# Substitutions at the interface of a minibinder with a metal-dependent transcriptional regulator

The starting design was a 91-residue minibinder that laid three strands and their neighboring loops against a largely helical surface of its target, a metal-dependent transcriptional regulator from Eubacteriales. Every structure and binding outcome described here came from computation rather than measurement.

Target sequence: MNQADKRYLEAIYIISMRHEHTRAVDIAKKVKVTRASVSRAIKRLEEQKLICVENKSITLTKIGLEKARKVYYKQVLLEHFFAKVINVSEEVAQKDAEGIKHYISDEVCLNIQKFLLDW

Starting binder sequence: EKISYEEALEKLRKALFKNLKISKGDELSEEEIKKEAERILEKIIKKYNSEEGKKELIDAFSGENIKPQIDFTDGIVNIFFPENKPLMVKV

Here is the predicted structure of the unmutated complex.
């Protein structure tokens, strides 16, 4: 799964926290790309069985949900760590987490989580 | 307007029950799921008992149509919100 597909899965996951139904237009606005780009991504994600499309409503499959959560989890965990422990602004925490989340190991994230639970 | 602390707790209880039913509904009875949801809720209440902690709970549930995503992995409960910091508790 490429980086662009991870961005689309993450967007669908976040949109689902507020809306019962996710549409291609919602994804396009969230990711700030064209409807054509979203349409191609939907086809790839559906072929990978990561989403289902029914009556223009896009939902995550069980596997898609697992992968989307993993991507989103690293972003949120790093933001929280940078803001709470390192004491940087929320803006800096968000930007820096975005910049490193795809490069940081699962081991580092797990240990950050364990540290935050006792913080 | 902000909801009350009791309203936030009720929304949290419902979210925990719903997400546990999805995750463990094949393994646990509805009564067991209710007991587990209440056990997790009590741990969250204890962790977020300060004035700041209660404010975090209230703020997290004060938006419209909040459908938090909850992860139950390795004895940790993570509750993710669209625009608020996660709630995390060891269970």
């Amino acid at each position: 799964m490429n980086q662009a597909d991870k961005r689309y899965l993450e967007a669908i996951y976040i949109i689902s926290m507020r809306h019962e139904h996710t549409r291609a237009v919602d994804i396009a606005k969230k990711v700030k790309v064209t409807r054509a780009s979203v349409s191609r991504a939907i086809k790839r994600l559906e072929e990978q069985k990561l989403i289902c499309v029914e009556n223009k409503s896009i939902t995550l499959t069980k596997i898609g949900l697992e992968k989307a959560r993993k991507v989103y989890y690293k972003q949120v965990l790093l933001e929280h760590f940078f803001a709470k422990v390192i004491n940087v602004s929320e803006e800096v925490a968000q930007k820096d987490a975005e910049g490193i989340k795809h490069y940081i190991s699962d081991e580092v994230c797990l240990n950050i989580q364990k540290f935050l639970l006792d913080w | 307007e902000k909801i009350s602390y009791e309203e936030a707790l009720e929304k949290l209880r419902k979210a925990l029950f719903k997400n546990l039913k999805i995750s463990k509904g094949d393994e646990l009875s509805e009564e067991e799921i209710k007991k587990e949801a209440e056990r997790i809720l009590e741990k969250i209440i204890k962790k977020y008992n300060s004035e700041e902690g209660k404010k975090e709970l209230i703020d997290a549930f004060s938006g419209e149509n909040i459908k938090p995503q909850i992860d139950f992995t390795d004895g940790i409960v993570n509750i993710f919100f669209p625009e608020n910091k996660p709630l995390m508790v060891k269970v």

In the binder loop preceding the first strand, Glu64 made a backbone hydrogen bond to target Arg18. Binder Lys67 lay against target Met17, the two backbones hydrogen-bonded, and formed a salt bridge with target Glu20. On the binder's first strand, Gln69 contacted target Tyr13, Ser16 and Met17, while Asp71 paired with target Arg69.

On the binder's second strand, Ile76 rested on target Gln113 and Leu117, Asn78 hydrogen-bonded to target Gln113, and Phe80 sat against target Tyr72, Tyr73 and Val76. The backbone of binder Phe81 bonded to target Tyr72, and binder Pro82 met target Met17 and Arg18. On the third strand, binder Pro86 touched target Val76.

## Round 1: T73Q and P86M

Binding with T73Q and P86M was predicted to improve greatly over the starting design. On the binder's first strand, Thr73 had lacked a stable partner, whereas the longer Gln73 hydrogen-bonded to target Gln113. Binder Met86 kept the proline's contact with target Val76 and also reached target His80, while binder Asn84 gained contacts with target Tyr72, Val76 and Glu79. Greater reach may have helped at either position, and both substitutions entered the parent sequence, the best design so far.

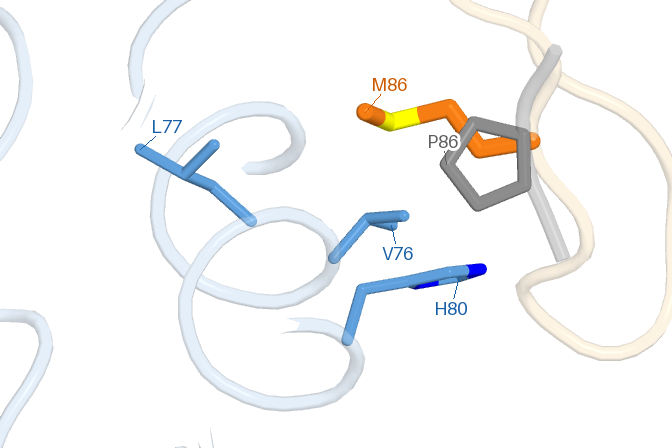
P86M beside target Val76, Leu77 and His80, with the old side chain gray, the new one orange and target residues blue. Only one of the repeated predictions is pictured each time, with dashes for its possible hydrogen bonds; the text counts only contacts that most of the models share.

## Round 2: E83T and M88V

This round modeled E83T with M88V, and the pair appeared to impair binding severely. In a binder loop, neutral Thr83 gave up the glutamate's salt bridge to target Arg18. On the third strand, binder Val88 still touched target Leu116 and Leu117 but, unlike methionine, missed Gln113. The salt bridge from binder Lys90 to target Asp118 also disappeared. The parent sequence was retained.

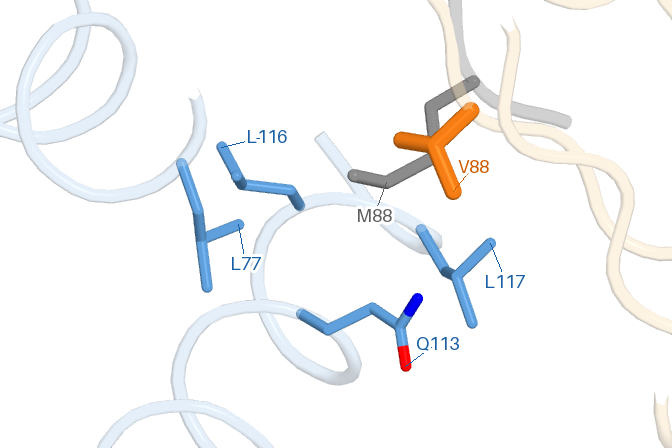
M88V with target Leu77, Gln113, Leu116 and Leu117.

## Round 3: P82K

The predicted interaction between the target and the P82K variant suffered greatly. Binder Pro82 had rested on target Met17 and Arg18, but the lysine variant could not be placed reliably and was dropped. Loss of the rigid ring or a positive charge near target Arg18 may have been responsible.

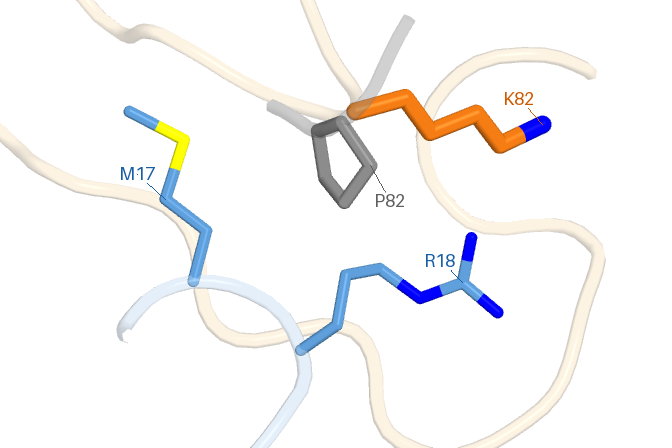
P82K with target Met17 and Arg18.

## Round 4: F80H and K85G

The computed verdict on F80H with K85G was sharply reduced binding. Histidine at binder position 80 kept target Tyr72 and Tyr73 but lost Val76, suggesting that a smaller, more polar ring suited this hydrophobic patch less well. Binder position 85, on the third strand, only grazed the target as either residue, although glycine may have loosened the strand. Binder Asp71 also lost its salt bridge to target Arg69. Neither substitution was kept.

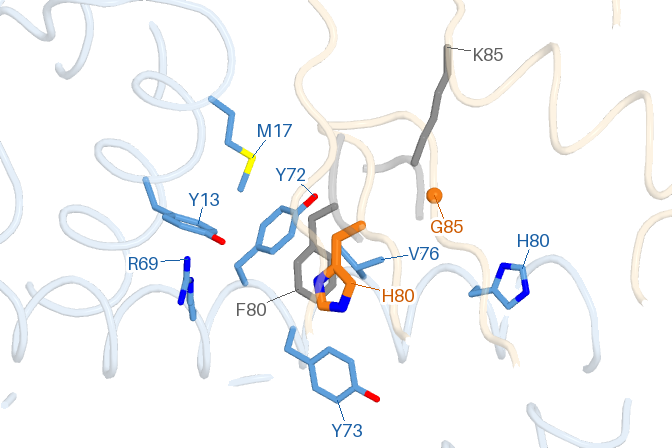
F80H and K85G with target Tyr13, Met17, Arg69, Tyr72, Tyr73, Val76 and His80.

## Round 5: Q69V and F80Y

Relative to the parent sequence, Q69V with F80Y was predicted to be detrimental to binding. Binder Val69 stayed against target Tyr13 and Met17 but lacked the amide that had bonded to target Ser16. Binder Tyr80 kept the phenylalanine's partners and added target Tyr13, while binder Phe81 lost its backbone bond to target Tyr72. The added packing apparently did not compensate for the other changes, and the pair was set aside.

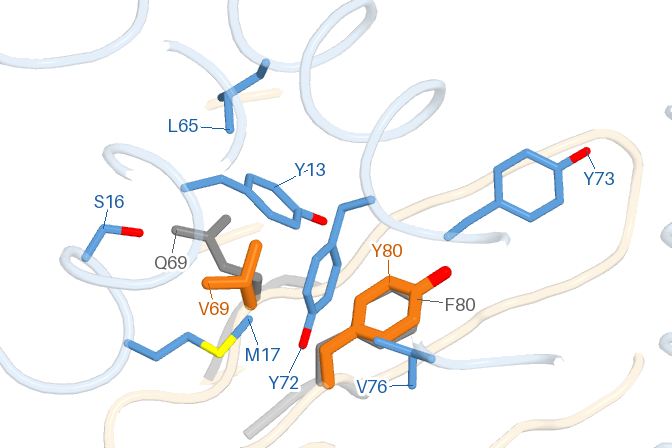
F80Y and Q69V with target Tyr13, Ser16, Met17, Leu65, Tyr72, Tyr73 and Val76.

## Round 6: Q73R and M88Q

The binder bearing Q73R and M88Q was expected to engage the target far less tightly than the parent sequence did. Binder Arg73 traded the hydrogen bond to target Gln113 for contact with target Tyr73. Binder Gln88 kept target Leu117 but lost Gln113 and Leu116, perhaps because an amide suited the leucine surface poorly. Salt bridges to target Arg69 and Asp118 were also lost, and the variant was discarded.

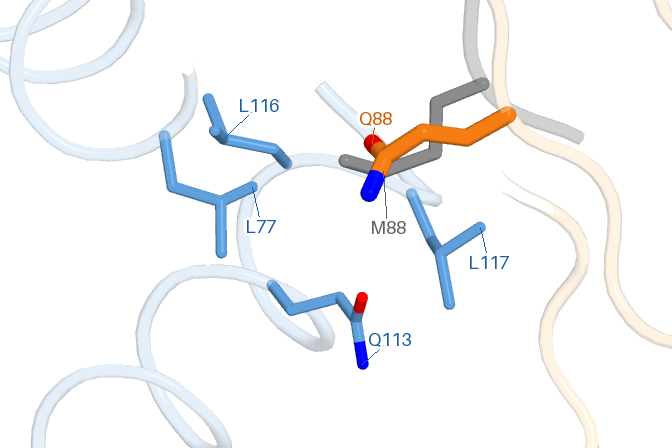
M88Q with target Leu77, Gln113, Leu116 and Leu117.

## Round 7: P82H and V89D

Binding with P82H and V89D was predicted to worsen markedly. The substitutions removed the proline lying on target Met17 and Arg18 and placed a charge on the binder's third strand, where Val89 had brushed target Leu117. No dependable arrangement of the complex emerged to explain the result, and the parent sequence stood.

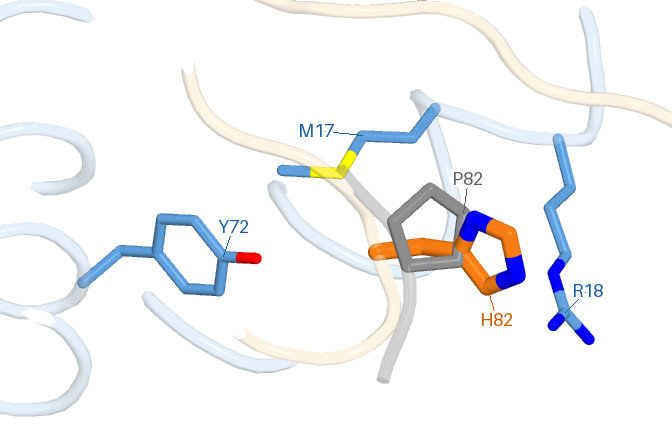
P82H with target Met17, Arg18 and Tyr72.

## Round 8: D71E and P82K

Modeled together, D71E and P82K appeared to impair binding severely. The binder's placement was uncertain, leaving open whether its Glu71 could preserve the aspartate's salt bridge to target Arg69. Because P82K alone had fared very poorly, little could be inferred about D71E. Neither was carried forward.

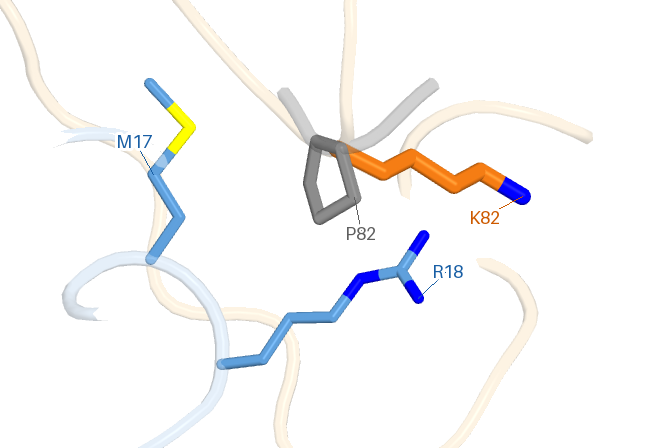
P82K with target Met17 and Arg18.

## Round 9: P82G

The modeled interaction between the target and the P82G variant suffered. Binder Gly82 made a backbone hydrogen bond to target Tyr72, while binder Phe81 lost its own. The proline's packing against target Met17 and Arg18 vanished, as did the salt bridge from binder Glu83 to target Arg18. Since glycine added neither bulk nor charge, the ring itself probably mattered, and proline was retained.

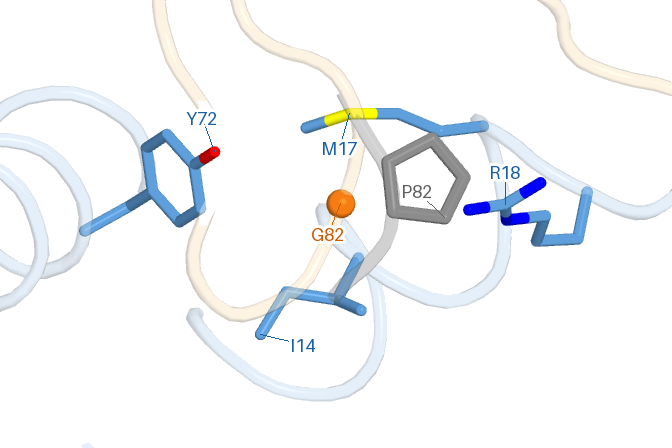
P82G with target Ile14, Met17, Arg18 and Tyr72.

## Round 10: E64Y and F80K

The predicted verdict on E64Y with F80K was greatly reduced binding. Binder Tyr64 made a backbone bond to target Arg18, which the glutamate had only skimmed in the parent sequence. Binder Lys80 kept target Tyr72 and Tyr73 but lost Val76. A flexible, charged chain was plausibly a poor replacement for the aromatic ring, although its effect was not isolated. Both substitutions were rejected.

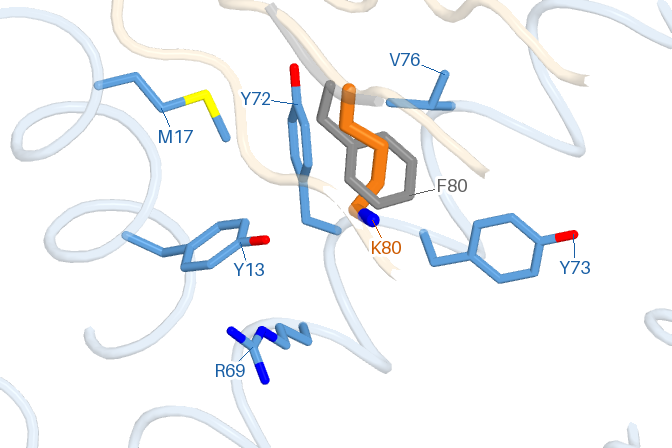
F80K with target Tyr13, Met17, Arg69, Tyr72, Tyr73 and Val76.

## Round 11: N65G

Relative to the parent sequence, N65G was predicted to be highly beneficial for binding. This binder loop position made only glancing contact with target Met17 and Arg18, before and after. Elsewhere, binder Ile66 settled against target Arg18 and binder Phe80 against target Arg69, although binder Gln69 lost its bond to target Ser16 and binder Asn84 left target Val76. Glycine tolerates unusual backbone angles and may have let the loop seat its neighbors better. N65G joined the parent sequence.

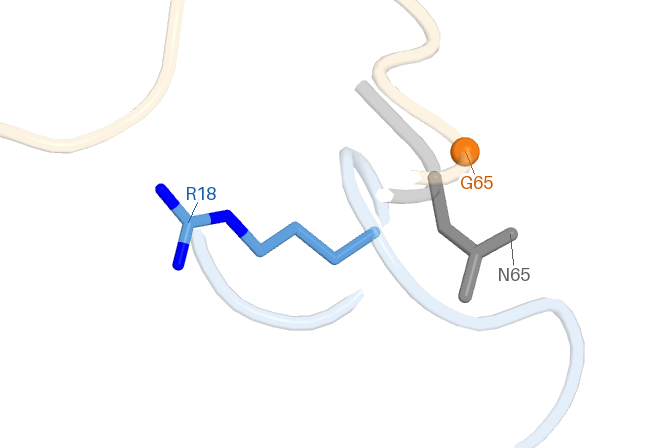
N65G with target Arg18.

## Round 12: I66D and N78H

The binder bearing I66D and N78H was computed to hold the target far less tightly than the parent sequence did. Despite its complementary charge, binder Asp66 lost the isoleucine's contact with target Arg18, which formed a salt bridge with binder Glu64. Binder His78 bonded to and lay against target Tyr73, abandoning the asparagine's bond to target Gln113. Either change could have been costly, and neither was kept.

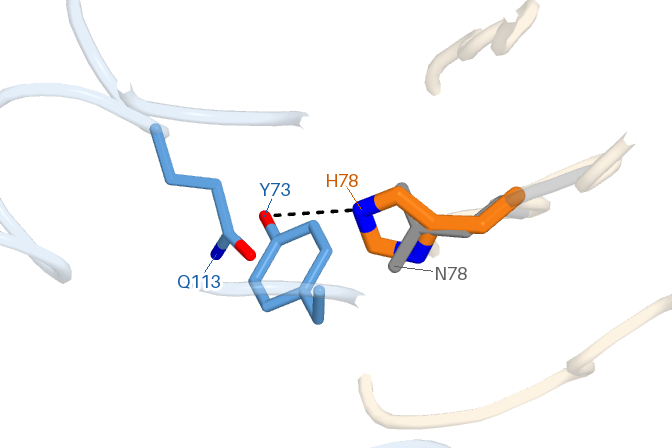
N78H with target Tyr73 and Gln113.

## Round 13: K67I

Binding with K67I was predicted to worsen. Binder Ile67 preserved the backbone bond and packing with target Met17 and added target His19 and Glu20. Despite further gains elsewhere, target Arg18 lost its contacts with binder Ile66 and Glu83. The branched side chain may have shifted the loop, and it removed a positive charge near target Glu20. Lysine was retained.

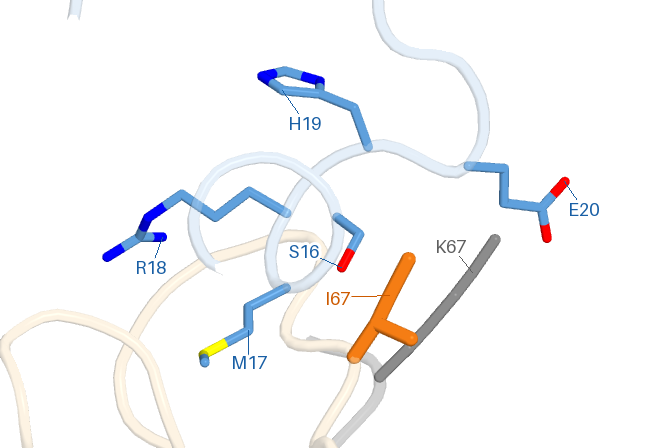
K67I with target Ser16, Met17, Arg18, His19 and Glu20.

## Round 14: I66D and M86I

The modeled pair I66D and M86I appeared to weaken binding greatly. Binder Asp66 again gave up the packing against target Arg18, whereas binder Ile86 kept target Val76 and added target His80. The repeated loss cast suspicion on I66D, though it was never tested alone. The parent sequence was unchanged.

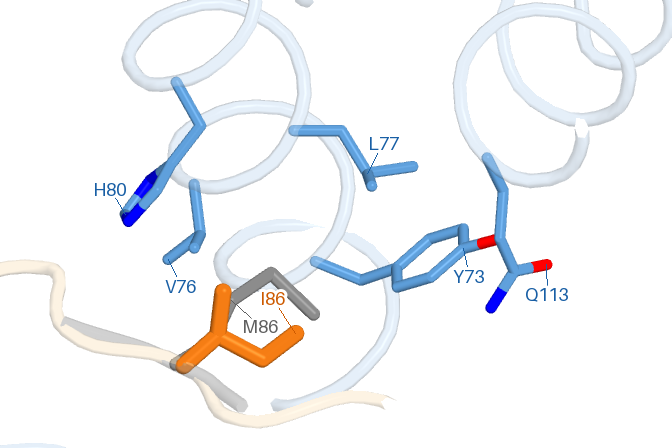
M86I with target Tyr73, Val76, Leu77, His80 and Gln113.

## Round 15: K90Q

The computed interaction between the target and the K90Q variant suffered heavily. On the third strand, binder Lys90 had lain along target Leu117 and formed a salt bridge with target Asp118. Neutral glutamine lost the bridge and scarcely reached the leucine, suggesting that both length and charge mattered. Contacts with target Arg18 were also lost, and the substitution was dropped.

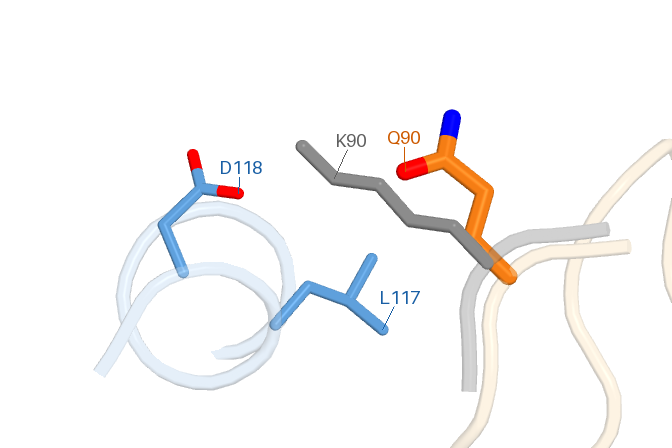
K90Q with target Leu117 and Asp118.

## Round 16: Q73E and N78T

The verdict on Q73E with N78T was much weaker predicted binding. Binder Gln73 by then only brushed target Gln113, and glutamate found no lasting partner. Binder Thr78 lost the asparagine's hydrogen bond to target Gln113 and hardly met target Tyr73. That bond was a plausible, but not isolated, cause. Neither substitution advanced.

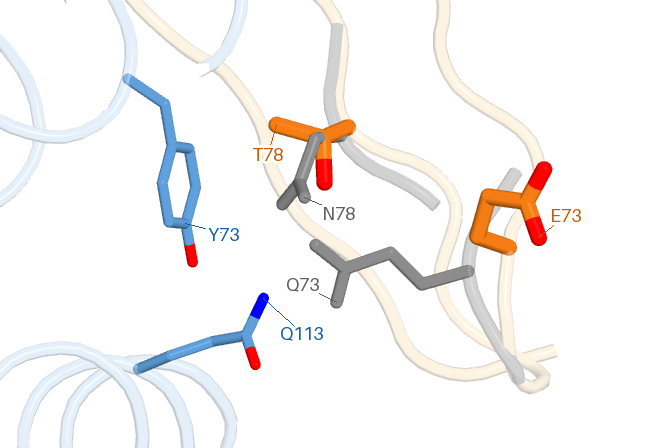
N78T and Q73E with target Tyr73 and Gln113.

## Round 17: K90R

Compared with the parent sequence, K90R was expected to benefit binding. Binder Arg90 lay on target Leu117 and paired with target Asp118, as lysine had, so the contacts alone did not explain the gain. The broader guanidinium group may have offered better salt-bridge geometry. K90R was carried forward.

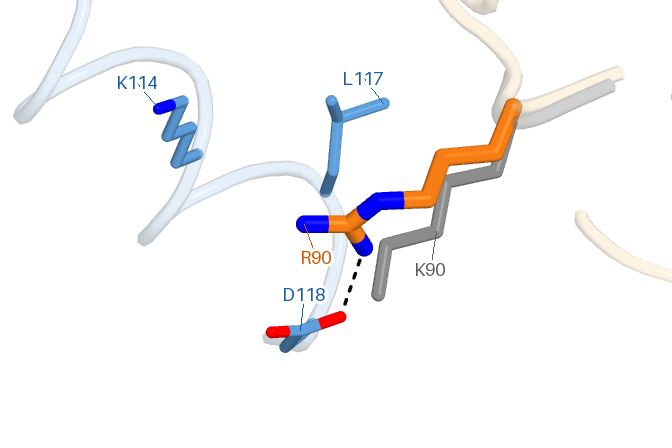
K90R with target Lys114, Leu117 and Asp118.

## Round 18: N84R

The binder bearing N84R was predicted to engage the target less tightly than the parent sequence did. In the loop before the third strand, binder Arg84 kept the backbone bond to target Tyr72, replaced the hydrogen bond to target Glu79 with a salt bridge, and reached target Gln75, Val76 and Gln94. These richer contacts did not account for the decline, and asparagine was retained.

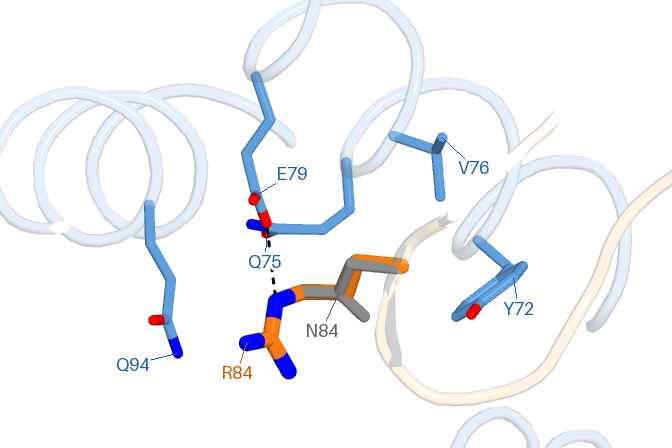
N84R with target Tyr72, Gln75, Val76, Glu79 and Gln94.

## The best design and what the predictions favored

The best design combined N65G, T73Q, P86M and K90R. It was predicted to bind far better than the starting design, with a confidently modeled interface.

Final binder sequence: EKISYEEALEKLRKALFKNLKISKGDELSEEEIKKEAERILEKIIKKYNSEEGKKELIDAFSGEGIKPQIDFQDGIVNIFFPENKMLMVRV

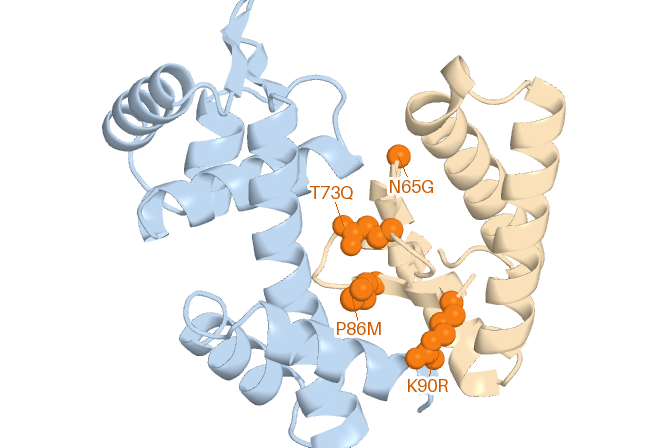
The final complex, with the target pale blue, the binder pale orange and side chains that differ from the start as orange spheres.

The predictions favored a nonpolar binder core: Phe80 against target Tyr72 and Tyr73, Pro82 on target Met17 and Arg18, Met86 on target Val76, and Met88 on target Leu116 and Leu117. Around it they favored matched charges, most clearly a long cation, preferably arginine, at binder position 90 facing target Asp118. Binder Lys67, Asp71 and Glu83 likewise paired with target Glu20, Arg69 and Arg18, respectively. The preferred binder also had glycine at 65, isoleucine at 66, and neutral amides at 69, 73, 78 and 84.

Single substitutions supported the preferences at binder positions 65, 67, 82, 84 and 90, whereas the others rested on paired changes. The predictions argued against replacing binder Pro82, neutralizing positions 67 or 90, or placing arginine at 84, and more tentatively against charged or more polar residues at 66, 80 and 88. Additional contacts alone did not ensure better predicted binding.